The binder covers a surface of beta strands and adjoining loops on a DUF371 domain-containing protein from Nitrososphaerota, where nonpolar side chains lie among charged ones. All structures and binding outcomes here are computed predictions, with no affinity measurements behind them.

Target sequence: MVQDEVIFYGHPNVQSLHGKTVEITKDEHLTLRGDCIIGVRASKACADLDETLKRRLASNDSVVSIEIMVGSETFVINGRGDERISLQNPHDIVIRKTNFVCPRTLSVRCDKASSDVPRKIVKMLQDKDAKGIFRITIE

Starting binder, a nanobody: EVQLVESGGGLVQPGRSLTLSCAASGSDFKYDTMGWYRQAPGKQRELVAAIFTKATLYADSVKGRFTISRDNAKNSIYLQMNSLRPEDTALYYCARKRILRNRKEYWGQGTQVTVSS

Predicted structure:
Amino acid sequence: MVQDEVIFYGHPNVQSLHGKTVEITKDEHLTLRGDCIIGVRASKACADLDETLKRRLASNDSVVSIEIMVGSETFVINGRGDERISLQNPHDIVIRKTNFVCPRTLSVRCDKASSDVPRKIVKMLQDKDAKGIFRITIE
Amino acid sequence: EVQLVESGGGLVQPGRSLTLSCAASGSDFKYDTMGWYRQAPGKQRELVAAIFTKATLYADSVKGRFTISRDNAKNSIYLQMNSLRPEDTALYYCARKRILRNRKEYWGQGTQVTVSS
């Protein structure tokens, strides 16, 4: 079992309404056009993730779990690795319901997207001081 | 049997400090989310502090005064409580939560903290 975790913060413009993706970013800014972004000021982007985790994600057989934790609330997304995953982007982390891979892609064929995040959690993340945890686990 | 044992509670004067401890049994401790919750009479149980692998979360009412820590070698978490106030009076519970796979929650019996002149 290999894990890594990323701290992120809320933003008043968090909408979490995208049907196919979830994103966290190191950037401080979020406009209403960023409807897949659930958190800003992330402590890590793809490039910063644990090297053992990165190698495990670059496999079509990897089973990936993502926990999004805010206060006492937890939301879980399950997905897969892909041999094309590079994790080279220094700014963002994106998970996808589709099989699209780019340098920002952490996981593909995920069972949930940002539109599936409970509205209670989304409301909490509209506070700029709200702290969230994005934890990645590979069995 | 559930195996979380809290200790360190007691009666203290306002402004003083206490350290709570919670010893856990079983495997995979370092992968579990651990936390302290509290419940005052007639109130809902509320989160005080949580610790993940490394990251921590605190309730606003205790931020800057309380510190959660974990020692994976001893399967233990601690809550350092400084500058105690009467409103911190409550039964403090240790919680161990494993959300992935089996979604398990384990709770201790609680340790009483009373802050009173």
């Amino acid at each position: 079992m290999v894990q890594d975790e990323v701290i992120f913060y809320g933003h008043p413009n968090v909408q979490s309404l995208h049907g196919k993706t979830v994103e966290i970013t190191k950037d401080e800014h979020l406009t209403l056009r960023g409807d897949c972004i659930i958190g800003v000021r992330a402590s890590k982007a793809c490039a910063d993730l644990d090297e053992t985790l990165k190698r495990r994600l670059a496999s079509n057989d990897s089973v990936v779990s993502i926990e999004i934790m805010v206060g006492s609330e937890t939301f879980v997304i399950n997905g897969r690795g892909d041999e094309r995953i590079s994790l080279q982007n220094p700014h963002d982390i994106v998970i996808r319901k589709t099989n699209f891979v780019c340098p920002r892609t952490l996981s593909v064929r995920c069972d949930k997207a940002s539109s599936d995040v409970p509205r209670k959690i989304v409301k909490m993340l509209q506070d700029k001081d709200a702290k969230g945890i994005f934890r990645i686990t590979i069995e | 049997e559930v195996q979380l044992v809290e200790s360190g509670g007691g009666l203290v004067q306002p402004g003083r400090s206490l350290t709570l401890s919670c010893a856990a049994s079983g495997s995979d401790f370092k992968y579990d989310t651990m936390g302290w919750y509290r419940q005052a009479p007639g109130k809902q149980r509320e989160l005080v502090a949580a610790i993940f692998t490394k990251a921590t979360l605190y309730a606003d009412s205790v931020k800057g005064r309380f510190t959660i820590s974990r020692d994976n070698a001893k399967n233990s978490i601690y809550l350092q409580m400084n500058s105690l106030r009467p409103e911190d009076t409550a039964l403090y519970y240790c919680a161990r939560k494993r959300i992935l796979r089996n979604r398990k929650e384990y709770w201790g019996q609680g340790t009483q903290v009373t802050v009173s002149s």

Residues are numbered sequentially along each chain, not by an antibody scheme. Each candidate mutates the template, meaning the best binder so far, and is compared with it.

## Candidate 1: Y31F

Tyr31, in the binder's CDR1 loop, rests against target Met1 and Gln3. What happens when Y31F removes its hydroxyl?

Prediction: The modelled interaction gets stronger, and Y31F enters the template. Phe31 keeps both contacts, and its backbone gains hydrogen bonds to target Gln3 and Arg135. The ring may settle better without the hydroxyl.

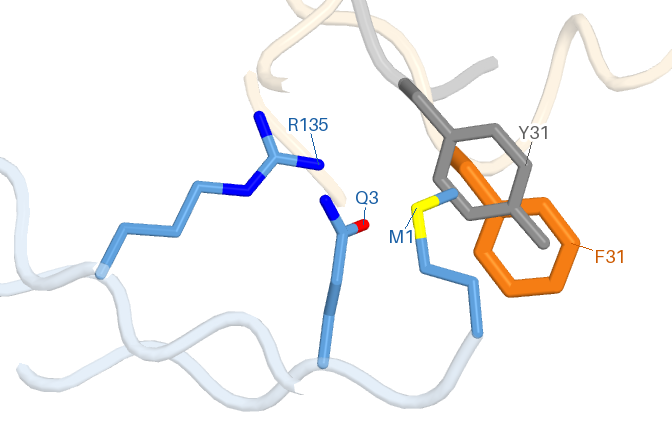
Y31F, with the old side chain in gray, the new one in orange, and target Met1, Gln3 and Arg135 in blue. Dashes in these pictures mark polar contacts in a single prediction; the text goes by what most predictions agree on, which may be fewer bonds.

## Candidate 2: T53Y

Binder Thr53, in CDR2, hydrogen-bonds to target Glu5 through both backbone and side chain. How does the aromatic ring of T53Y fare?

Prediction: A large predicted loss leaves the template unchanged. No reliable bound arrangement emerges, possibly because tyrosine is too bulky to lie this close to the target strand.

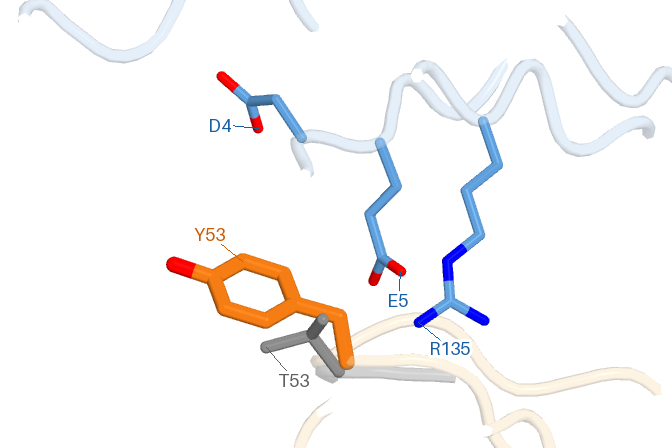
T53Y overlaid on the template's pose, near target Asp4, Glu5 and Arg135.

## Candidate 3: A55V and L57Q

In CDR2, Ala55 touches target Ile7 and Ile133 and makes a backbone hydrogen bond to Glu5, while binder Leu57 meets target Lys131 and Ile133. What do A55V and L57Q do together?

Prediction: The pair is predicted to destabilize the complex greatly and is dropped. The binder cannot be placed with confidence. Crowding by valine or the polarity of glutamine could be responsible, but this candidate cannot separate them.

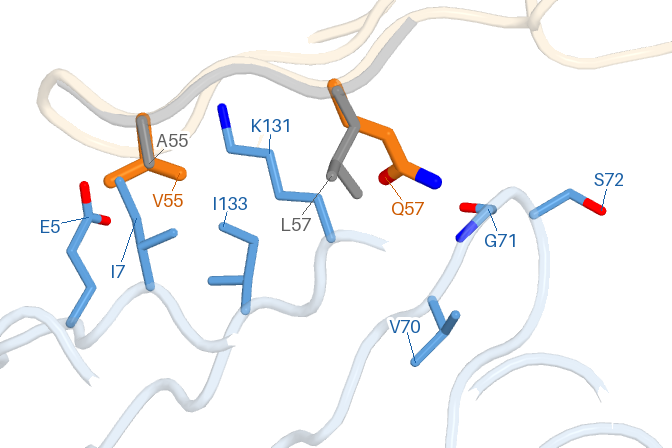
A55V and L57Q overlaid on the template's pose, near target Glu5, Ile7, Lys131 and Ile133.

## Candidate 4: T33H

Thr33, in CDR1, hydrogen-bonds to target Arg135. What follows when T33H puts a polar ring there?

Prediction: Modelled binding is about the same, so the template keeps threonine. His33 retains the bond to target Arg135, adds one to Glu67 and touches Met69. Binder Leu57 also reaches target Gly71, but binder Phe31 loses its backbone bond to target Gln3. The added contacts may only offset the cost of accommodating the ring.

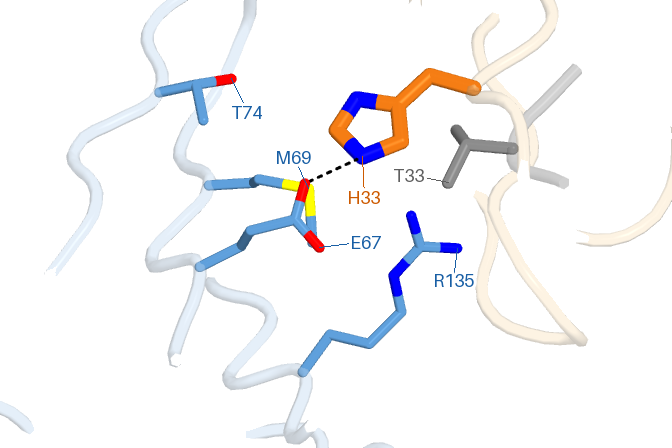
T33H with target Glu67, Met69 and Arg135.

## Candidate 5: F52L

The CDR2 residue Phe52 lies against target Met69, Ile133 and Arg135. How does the smaller, still nonpolar side chain of F52L compare?

Prediction: F52L is predicted to strengthen binding and is carried forward. Leu52 meets the same three residues. Binder Thr33 now touches target Met69, although binder Phe31 gives up its backbone bond to target Arg135. Leucine probably fits this space more comfortably than a rigid ring.

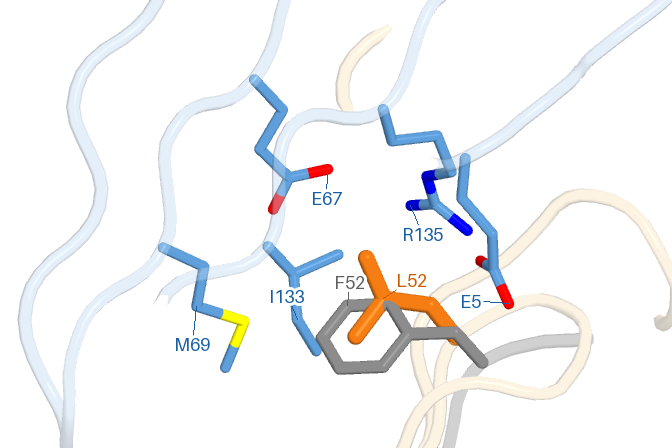
F52L with target Met69, Ile133 and Arg135.

## Candidate 6: T53I

In this template, binder Thr53 holds target Glu5 through a backbone hydrogen bond. What comes of T53I, which trades its hydroxyl for an ethyl group?

Prediction: There is a predicted gain, and T53I joins the template. Ile53 keeps the backbone bond and lies along target Gln3, Asp4 and Glu5. Like threonine, isoleucine branches at the beta carbon, so it may preserve the backbone's shape while covering more of the strand. Even polar residues offer carbon atoms to pack against.

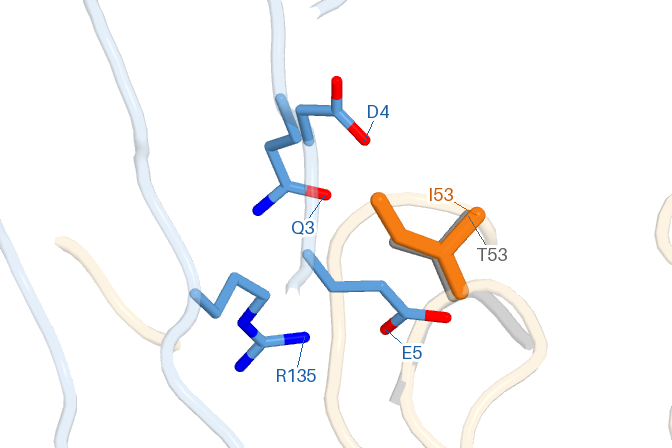
T53I with target Gln3, Asp4 and Glu5.

## Candidate 7: L57Q

Binder Leu57 now contacts target Met69, Lys131 and Ile133. What does L57Q do on its own?

Prediction: This candidate is expected to be a far weaker binder, and leucine stays. No dependable pose is found, plausibly because a polar amide suits neither the two nonpolar side chains nor the lysine's carbon stem. L57Q could thus account for candidate 3, leaving the effect of A55V unknown.

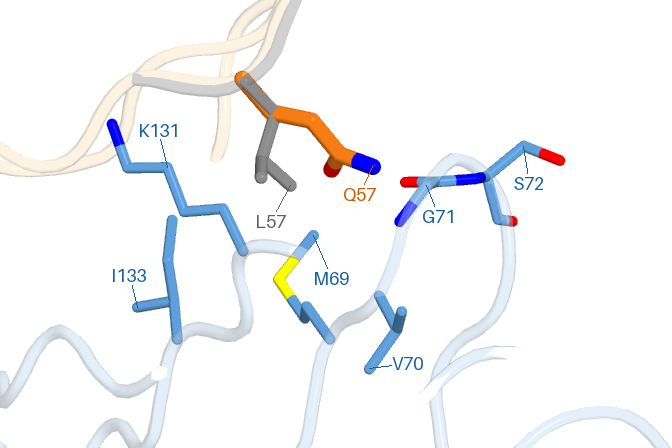
L57Q overlaid on the template's pose, near target Met69, Lys131 and Ile133.

## Candidate 8: I53Q

Binder Ile53 covers target Gln3, Asp4 and Glu5, with a backbone bond to the last. How does I53Q, which brings an amide to these polar neighbours, turn out?

Prediction: The modelled interaction gets much weaker, so Ile53 remains. The binder's placement is uncertain. Together with the tyrosine result, this suggests that a compact, beta-branched shape matters more here than polarity.

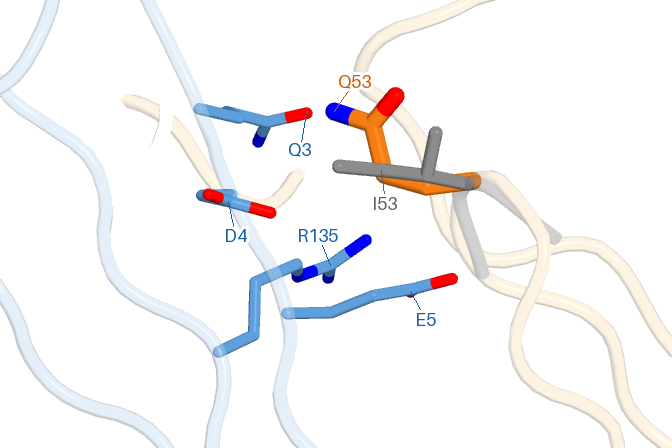
I53Q overlaid on the template's pose, near target Gln3, Asp4 and Glu5.

## Candidate 9: F31G

Binder Phe31 leans on target Met1 and Gln3, and its backbone bonds to Gln3. What if F31G removes the side chain?

Prediction: F31G is predicted to weaken binding and is not kept. Gly31 only grazes target Met1, Gln3 and Arg135, and binder Leu57 loses touch with target Met69. Lost ring packing is the likely cause, perhaps along with a more flexible loop.

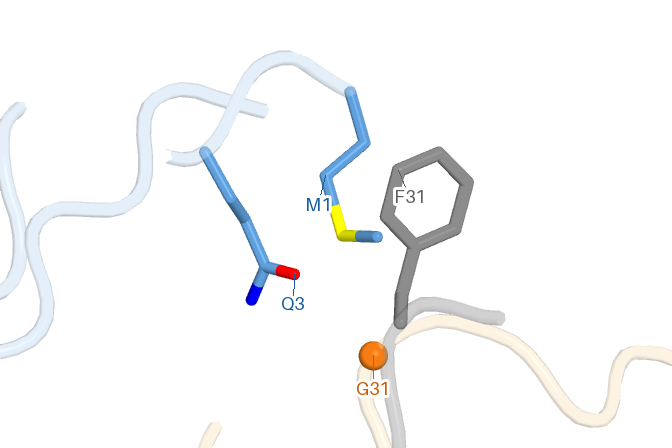
F31G with target Met1 and Gln3.

## Candidate 10: L52Y

Binder Leu52 sits among target Met69, Ile133 and Arg135. What is the effect of L52Y, which introduces a ring tipped with a hydroxyl?

Prediction: The predicted loss is large, and the template retains Leu52. No convincing complex forms in the model. Since phenylalanine already trails leucine, tyrosine probably adds crowding and may bury a hydroxyl without a partner.

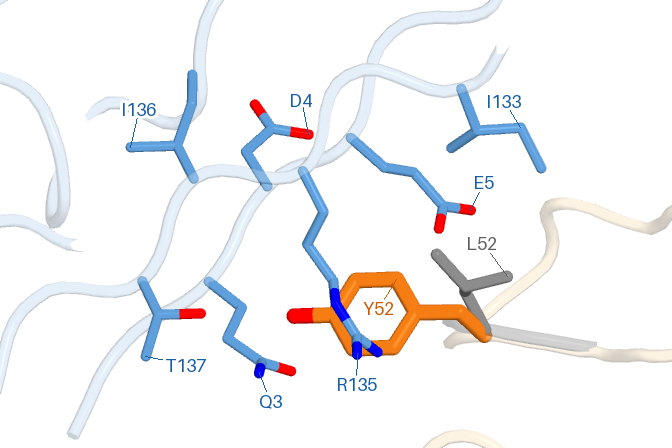
L52Y overlaid on the template's pose, near target Glu5, Ile133 and Arg135.

## Candidate 11: I99Y and L100I

In CDR3, Ile99 touches target Glu67, and its neighbour Leu100 touches target Met1 and Thr137. How do I99Y and L100I fare together?

Prediction: The pair is predicted to stabilize the complex, and both mutations are kept. Tyr99 spans target Glu67 and Thr74, while Ile100 leaves target Met1, keeps Thr137 and adds Ser65 and Glu67. Broader coverage of the strands may explain the gain, though neither mutation can be credited alone.

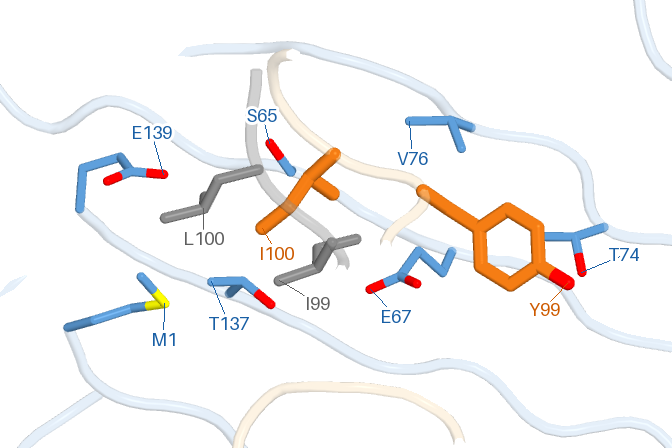
I99Y and L100I with target Ser65, Glu67, Thr74 and Thr137.

## Candidate 12: T33Y

Binder Thr33 touches target Met69 and hydrogen-bonds to Arg135. What happens when T33Y moves its hydroxyl to the end of a ring?

Prediction: A much weaker binder is expected, so threonine stays. Tyr33 still meets target Met69 but loses the Arg135 bond. Binder Ile53, Leu57 and Tyr99 also part from target Arg135, Met69 and Glu67, respectively, suggesting that the added bulk disturbs the neighbouring loops.

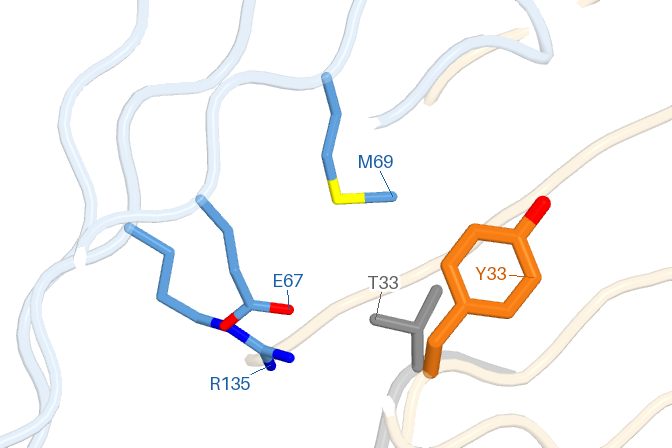
T33Y with target Glu67, Met69 and Arg135.

## Candidate 13: T33W

With binder Thr33 still against target Met69 and bonded to Arg135, what does the double ring of T33W do?

Prediction: T33W is predicted to weaken binding sharply and is set aside. Trp33 touches target Met69 and bonds to Glu67 in place of Arg135. Binder Phe31 regains its backbone bond to target Arg135, but binder Leu52 loses target Met69. Histidine, tolerated in an earlier template, is smaller and keeps the Arg135 bond, so size, that bond or both may be decisive.

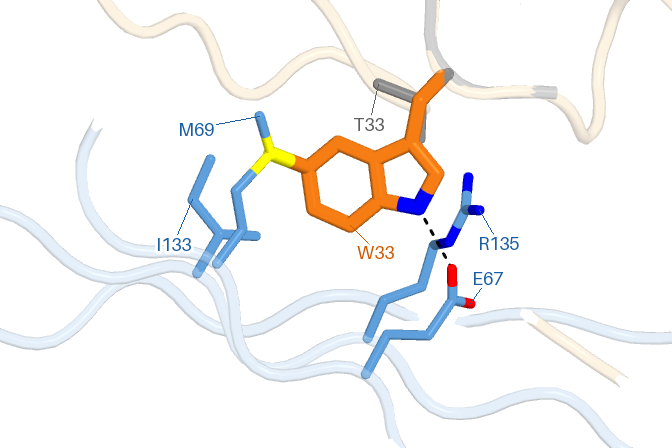
T33W with target Glu67, Met69, Ile133 and Arg135.

## Candidate 14: L57H

Binder Leu57 rests on target Met69, Lys131 and Ile133. How does the imidazole ring of L57H compare?

Prediction: The modelled interaction gets far weaker, and the template is unchanged. As with glutamine, the binder finds no well-defined position, which supports the idea that this patch needs a nonpolar partner.

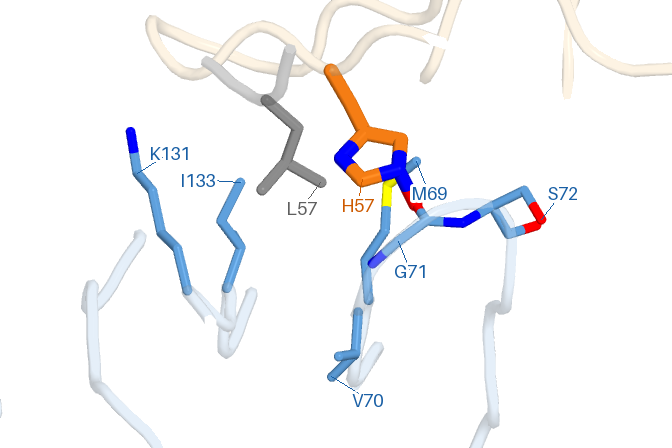
L57H overlaid on the template's pose, near target Met69, Lys131 and Ile133.

## Candidate 15: Y99K

Binder Tyr99 lies across target Glu67 and Thr74. What results when Y99K places a positive charge near that glutamate?

Prediction: The result is a large predicted loss, so Tyr99 stays. Lys99 touches the same two residues, and the contacts alone do not explain the drop. No salt bridge appears, and a flexible chain may simply cover this surface less well than a ring.

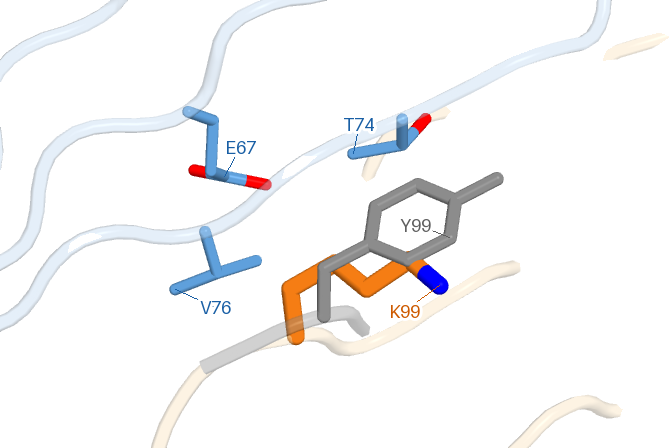
Y99K with target Glu67, Thr74 and Val76.

## What the target wants from a binder

The best design carries Y31F, F52L, T53I, I99Y and L100I. Its interface is modelled with confidence, and it is expected to be a far stronger binder than the start.

Final sequence: EVQLVESGGGLVQPGRSLTLSCAASGSDFKFDTMGWYRQAPGKQRELVAAILIKATLYADSVKGRFTISRDNAKNSIYLQMNSLRPEDTALYYCARKRYIRNRKEYWGQGTQVTVSS

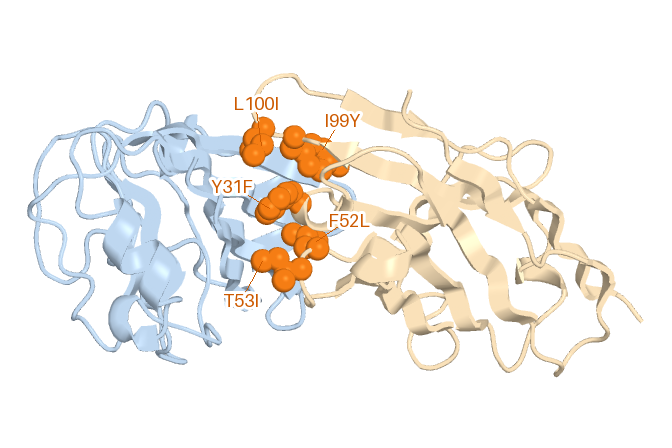
The final complex, with the target in pale blue, the binder in pale orange and the side chains that differ from the start as orange spheres.

The predictions favor a CDR2 held by backbone hydrogen bonds, from binder Ile53, Lys54 and Ala55 to target Glu5 and from binder Thr56 to target Lys131. Around these bonds they favor aliphatic side chains: leucines at 52 and 57 over target Met69 and Ile133, and beta-branched isoleucine at 53.

In CDR1, they favor phenylalanine at 31 against target Met1 and Gln3, and a modestly sized residue at 33 that hydrogen-bonds to target Arg135. In CDR3, Tyr99 and Ile100 are favored as a pair. Binder Arg101 forms a salt bridge with target Glu139, and framework Leu47 touches target Ser72, though neither is tested by mutation.

The predictions argue against tyrosine or tryptophan at binder position 33, tyrosine at 52 or 53, glutamine at 53, polar side chains at 57, glycine at 31 and lysine at 99. Despite its many charges, this surface appears chiefly to reward nonpolar side chains of closely fitting size and shape.